How does a binder take hold of a surface that is partly charged and partly greasy? The site in question, on a GCN5 N-acetyltransferase from Lactococcus, poses that problem. A helical stretch sets a glutamate and several polar side chains among a tryptophan and two leucines, and a nearby loop adds an arginine and an aspartate. A partner has to cover the nonpolar patch without stranding the polar groups around it.

The target sequence is: MCDKIKIRLLQLSDFEQIWLLWNSVPGVGLRQWDDSESGIAAFLKRNPTTCFVAEKSGSILGCMLSGNDGRRGFIYHATVRTDMHYHGIGKAMLTEVLRSLKIEGIKKVNLVCFIENDKAQEFWQSQGFSFRRDLTYMEKEI

The starting binder is a nanobody: QVQLQESGGGLVQPGGSLRLSCAASGTTFKYNFMGWYRQAPGKERELVASISRRKFTIYAESVEGRFTISRDNVKNTLYLQMNSLKPEDTAMYYCRDLDTDSWGQGTQVTVSS

Residues are numbered sequentially along each chain, with no antibody scheme. Every structure here is computed, as is every verdict on whether a change helps, harms or preserves binding. Each variant is built on the current lead and compared with it, beginning with the starting nanobody.

What happens when the binder's CDR2 takes S50V, F56H and T57F together? S50 and T57 only graze the target's L20, while F56 rests against its E16 and Q17. The variant is much less likely to bind, by the model, and finds no reliable pose. Added bulk near L20 or the altered ring could be responsible, but the three changes cannot be separated.

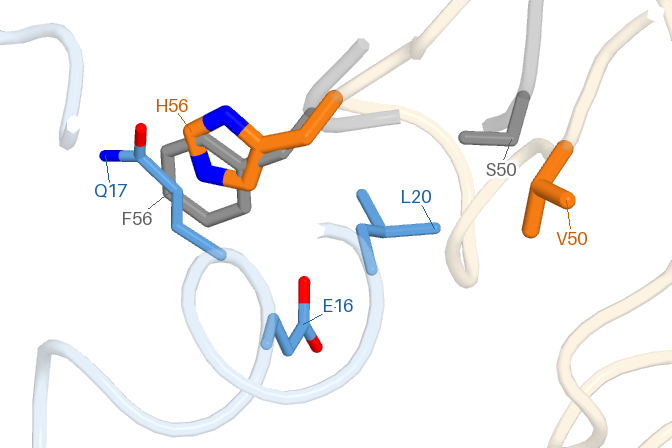
F56H and S50V near target E16, Q17 and L20, with old side chains in gray, new ones in orange and target residues in blue. Each close-up shows one of several predicted models, with close polar atoms joined by dashes; the description keeps to bonds found in a majority of the models.

Can lysine stand in for arginine, as in R54K? The binder's R54 lies against target E16, forming a salt bridge and a backbone hydrogen bond with it. The change is predicted to be deleterious, and the complex has no dependable pose. Since the charge is retained, arginine's reach or its broad guanidinium group may matter.

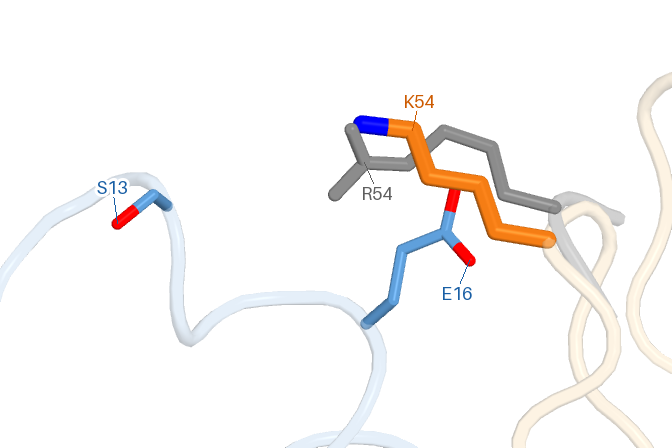
R54K beside target S13 and E16.

How does the nanobody respond to S52N, R54S and L98D? Its S52 hydrogen-bonds to target E16 and touches L20, R54 pairs with E16, and L98 in CDR3 leans on W19. The combination is computed to be strongly unfavorable. No convincing pose emerges, plausibly because two partners of E16 are altered while a nonpolar contact becomes an acid.

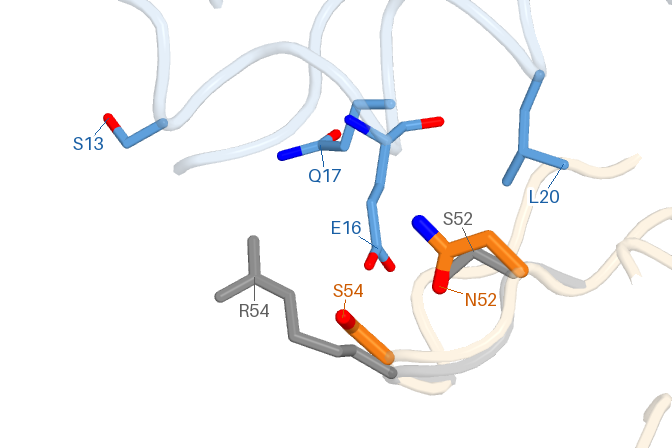
S52N and R54S, laid onto the earlier design's pose, with target S13, E16, Q17 and L20.

What does F56N do alone? It replaces the binder ring lying against target E16 and Q17 with a small amide. The model makes binding far less likely and cannot place the variant with confidence. Although those target residues are polar, their side chains have nonpolar stems, which a ring probably covers better than asparagine can.

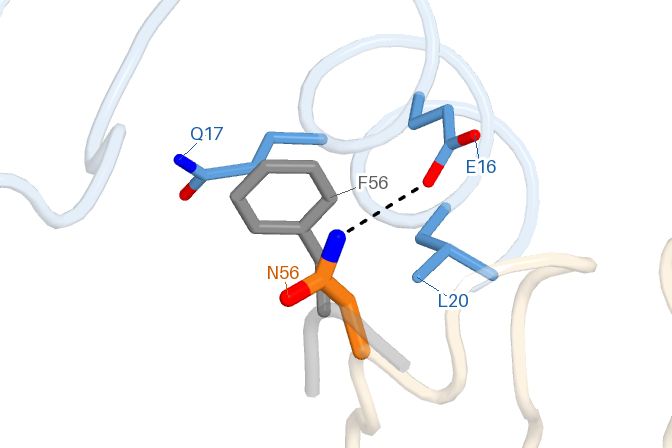
F56N near target E16, Q17 and L20.

And if R54K comes with F56W and Y59A? In the binder, R54 pairs with target E16, F56 covers E16 and Q17, and Y59 makes a backbone hydrogen bond with R81. The set is predicted to be about neutral, so the lead stays. K54 keeps the contact and backbone bond with E16 but lacks the salt bridge, W56 touches only Q17, and A59 has no lasting contact. Something apparently offsets the cost of R54K, though these contacts do not reveal what.

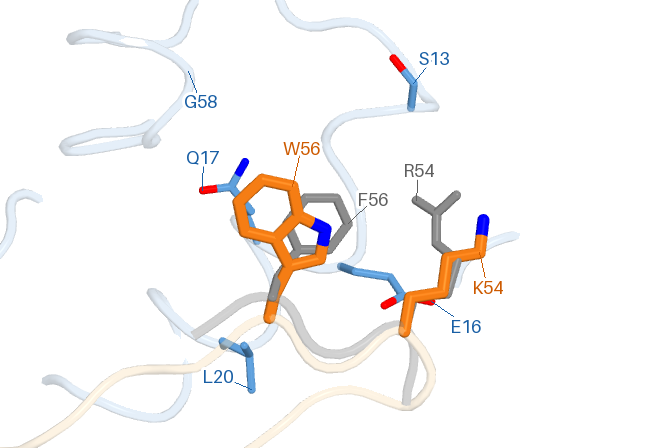
F56W and R54K with target S13, E16, Q17, L20 and G58.

What comes of Y31E, F56Y and I58L? The binder's Y31, in CDR1, has no persistent contact with the target; F56 sits on E16 and Q17, and I58 on L20 and L21. This variant is much more likely to bind, by the model, and becomes the current lead, carrying all three changes forward. Y56 and L58 touch the same residues as their predecessors, E31 stays off the interface, and the binder's L98 loses W19. A subtly better fit is possible, but the contacts neither explain the gain nor assign it to one change.

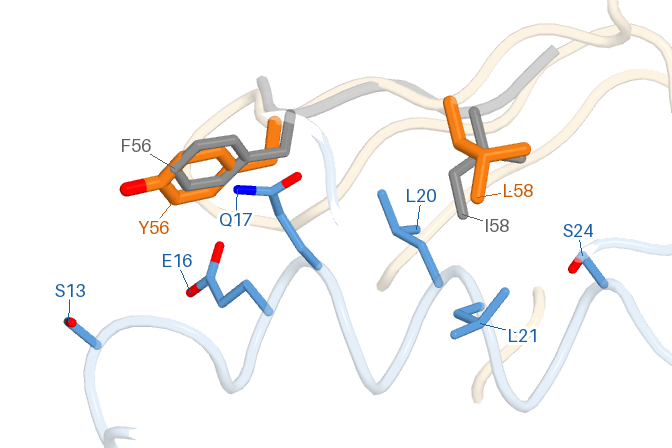
I58L and F56Y with target S13, E16, Q17, L20, L21 and S24.

Is there room in CDR2 for S50H, I51S and S52H? The binder's S50 and I51 brush target L20, and S52 touches L20 while hydrogen-bonding to E16. The prediction is strongly deleterious, with no settled pose. Two new rings may crowd the helix, and losing the isoleucine could loosen the nanobody's own core.

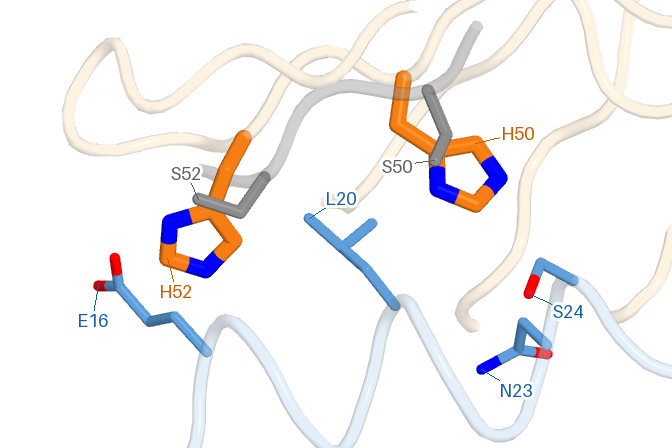
S52H and S50H near target E16, L20, N23 and S24.

What about S52H by itself? The binder's serine sits against target E16 and L20, offering its hydroxyl to the glutamate. This single change is computed to be highly unfavorable, again without a reliable pose. Histidine can form hydrogen bonds too, so the likely trouble is fitting a ring into a space suited to serine.

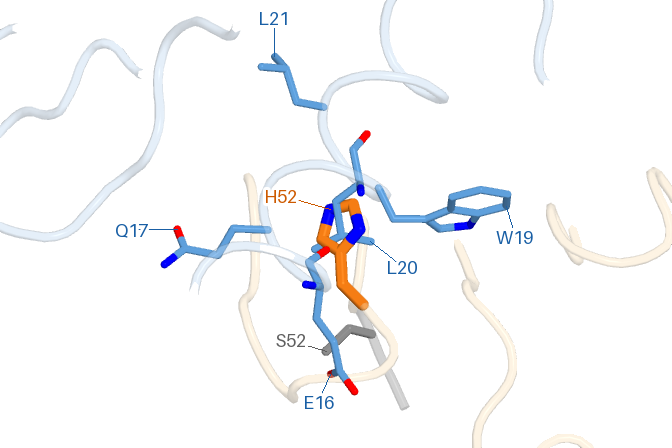
S52H, laid onto the earlier design's pose, with target E16, Q17, W19, L20 and L21.

How does F33V affect CDR1? The binder's F33 spans target E16, W19 and L20. By the model, the variant is far less likely to bind. V33 keeps only L20, although hydrogen bonds appear elsewhere, from binder S50 to target S24, R53 to E16 through backbone, and D99 to W19. These evidently do not compensate, and the contacts leave the size of the loss unexplained.

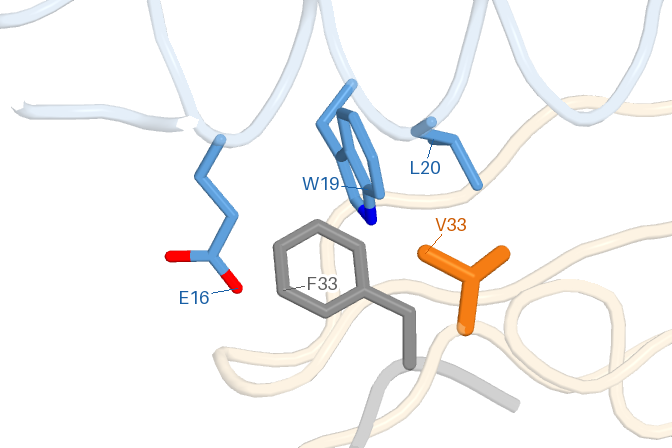
F33V with target E16, W19 and L20.

Does it matter if L58I restores the original isoleucine? The binder's L58 lies on target L20 and L21. The reversal is predicted to be deleterious. I58 keeps both leucines and adds S24, but binder Y59 loses its backbone bond with R81, and binder E64 comes near the like-charged D83. Branching closer to the backbone may shift this edge of the interface, which suggests that leucine contributed to the earlier gain.

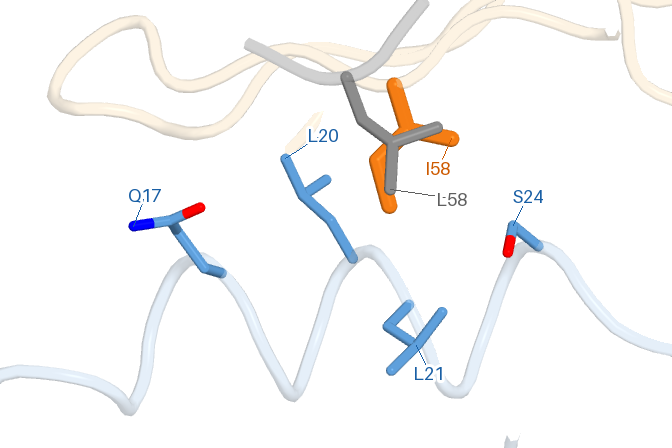
L58I with target Q17, L20, L21 and S24.

What does a nonpolar side chain do at position 50, as in S50I? The binder's serine makes only glancing contact with target L20. The change is computed to be very unfavorable. I50 does press against L20, but the backbone bond between binder Y59 and target R81 disappears. The extra bulk may nudge the partners out of register.

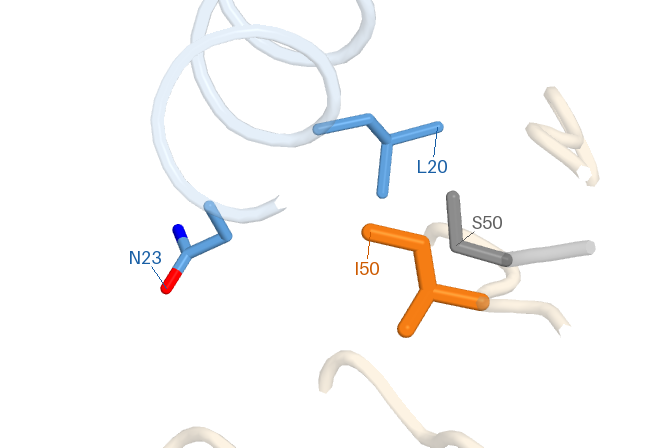
S50I beside target L20 and N23.

How do F33Q, Y56D and D99N fare together? The binder's F33 covers target E16, W19 and L20, Y56 covers E16 and Q17, and D99 skims W19. Predicted binding falls sharply, and no trustworthy pose is found. An aspartate in place of the ring beside E16 could repel that glutamate, though any of the changes may contribute.

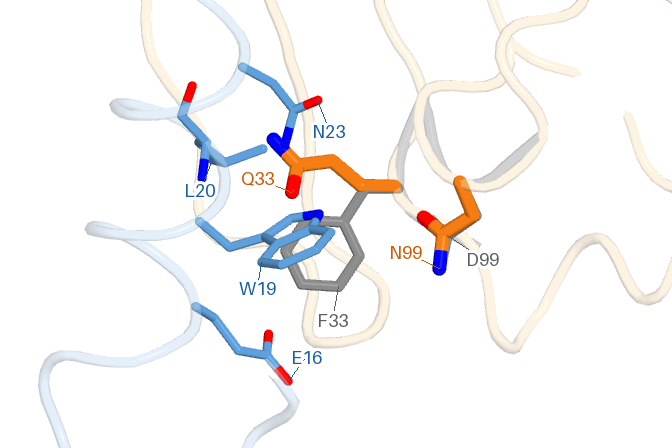
F33Q and D99N, laid onto the earlier design's pose, with target E16, W19, L20 and N23.

What if those two rings become leucines, in F33L and Y56L, along with R96A? Binder F33 and Y56 between them touch target E16, Q17, W19 and L20, while R96 in CDR3 just reaches N23. The model rates this variant much less likely to bind and gives it no firm pose. Nonpolar character alone seems insufficient, but the loss of the arginine clouds that inference.

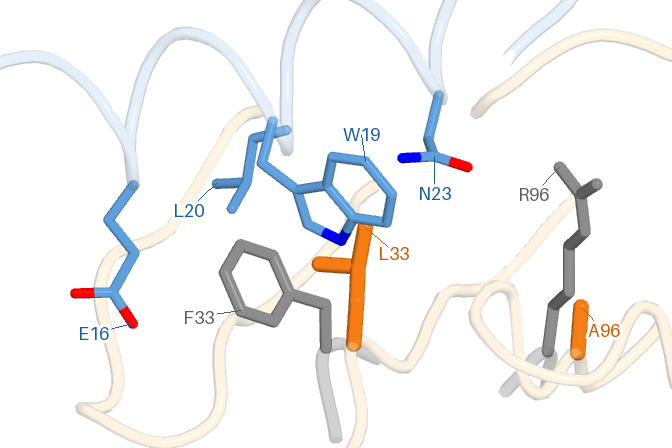
F33L and R96A with target E16, W19, L20 and N23.

Would a larger ring suit position 33, as in F33W? The binder's phenylalanine contacts target E16, W19 and L20. The change is predicted to be severely deleterious, leaving the pose uncertain. The indole may be too large to lie against the helix here.

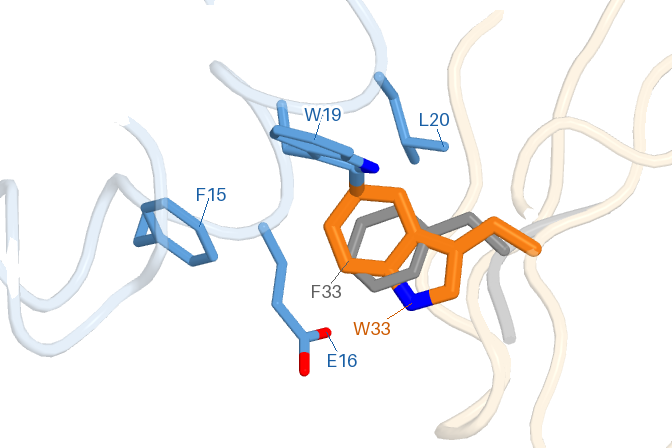
F33W with target F15, E16, W19 and L20.

What follows from R53F in CDR2? In the current lead, the binder's R53 forms a salt bridge with target E16. The swap is computed to be strongly unfavorable. F53 still lies against E16, while binder S52 loses touch with L20. A neutral ring cannot balance the carboxylate, so the missing charge is the likely cause.

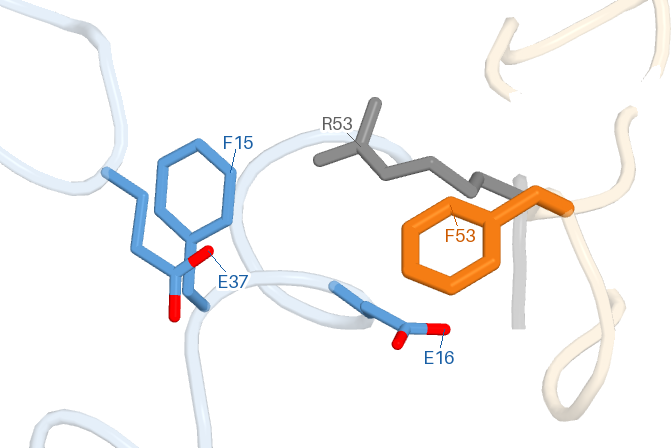
R53F with target F15, E16 and E37.

Where do S50R, S52D and L98F take the design? The binder's S50 grazes target L20, S52 touches L20 and bonds to E16, and L98 now rests on N23. Binding becomes far less likely, by the model, with no credible pose. An acid next to E16 and a long side chain next to L20 are both plausible culprits.

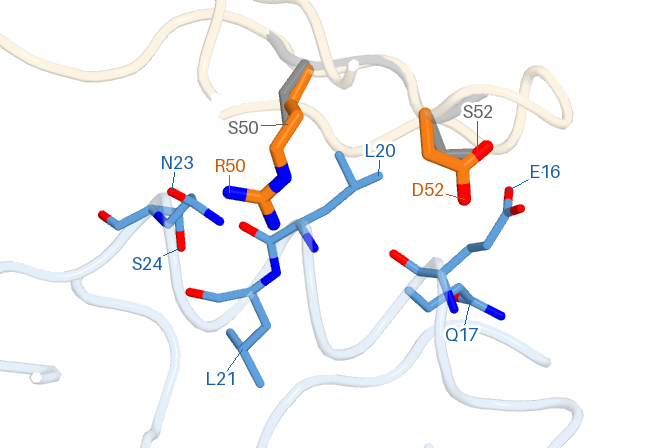
S50R and S52D, laid onto the earlier design's pose, with target E16, Q17, L20, L21, N23 and S24.

What happens when F33A leaves just a methyl group? It removes the binder ring that covers target E16, W19 and L20. The change is predicted to be beneficial, and this variant becomes the current lead. A33 only brushes W19 and L20, but CDR3 gains hydrogen bonds, from R96 to target N23 and from D99 to W19. The freed space may let that loop settle closer. Valine also allowed the D99 bond and fared badly, so shrinking is no general rule; perhaps only alanine clears enough room.

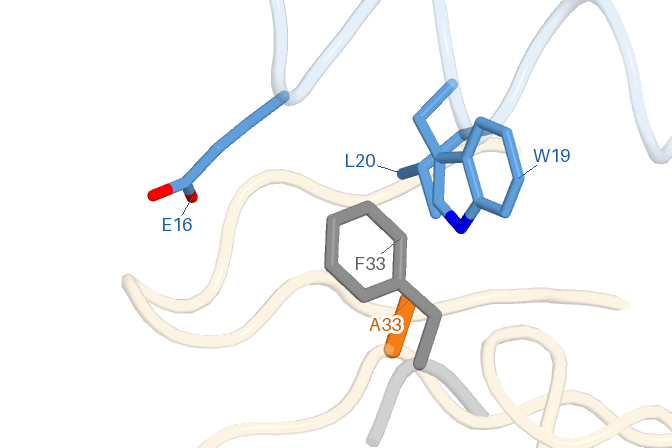
F33A with target E16, W19 and L20.

With A33 in place, how does S50H behave alone? The binder's S50 still makes just a light contact with target L20. The change is computed to be unfavorable. H50 hydrogen-bonds to the backbone of L20 and lies against L20, N23 and S24, while binder L58 loses its own contact with S24. As with isoleucine, a larger residue here seems to gain contacts at a neighbor's expense.

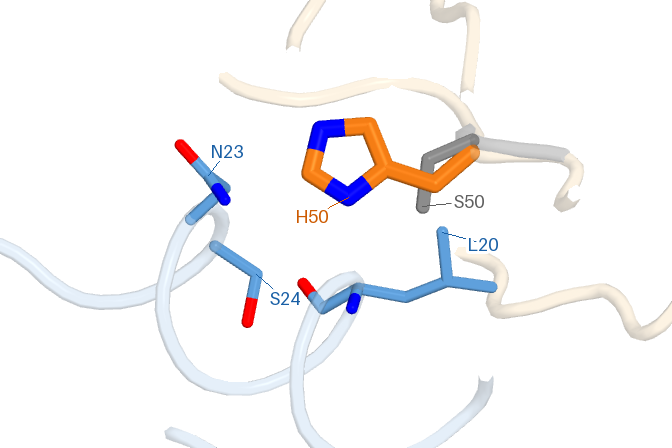
S50H with target L20, N23 and S24.

The best design overall therefore carries Y31E, F33A, F56Y and I58L. It is predicted to be much more likely to bind than the starting nanobody, with moderate confidence in the modelled interface.

Its sequence is: QVQLQESGGGLVQPGGSLRLSCAASGTTFKENAMGWYRQAPGKERELVASISRRKYTLYAESVEGRFTISRDNVKNTLYLQMNSLKPEDTAMYYCRDLDTDSWGQGTQVTVSS

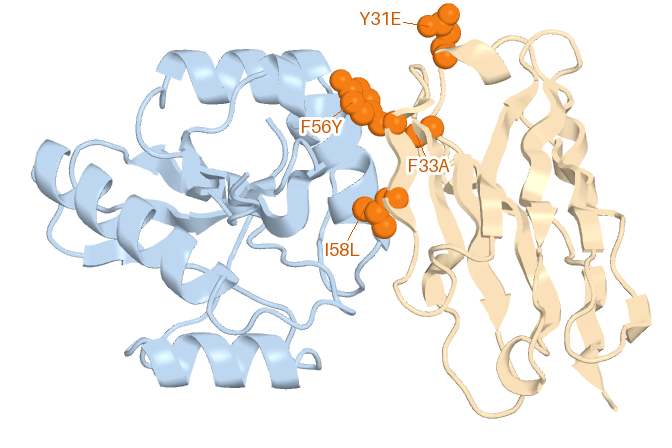
The whole final complex, with the target in pale blue, the binder in pale orange and side chains that differ from the start as orange spheres.

For this target, the predictions favor a CDR2 built around E16: a small hydrogen-bonding serine at binder position 52, arginines at 53 and 54, and an aromatic ring at 56, tyrosine in the best design, covering E16 and Q17. Beside target L20 they favor leucine at 58, serine at 50 and alanine at 33.

Around that center, the binder's R96 and framework Y37 hydrogen-bond to target N23, the latter to its backbone, while L98 rests on N23, D99 bonds to W19 and L47 touches S24. Y59 makes a backbone bond with R81. Most of these outer contacts are not tested singly, nor is the like-charge approach of binder E61 to target D83.

The predictions argue against bulk at 50 or 52, removing the charge at 53, lysine alone at 54, asparagine at 56, isoleucine at 58, and valine or tryptophan at 33. More contact is not reliably better on this helix: the model prefers a binder that satisfies E16 and leaves room around L20.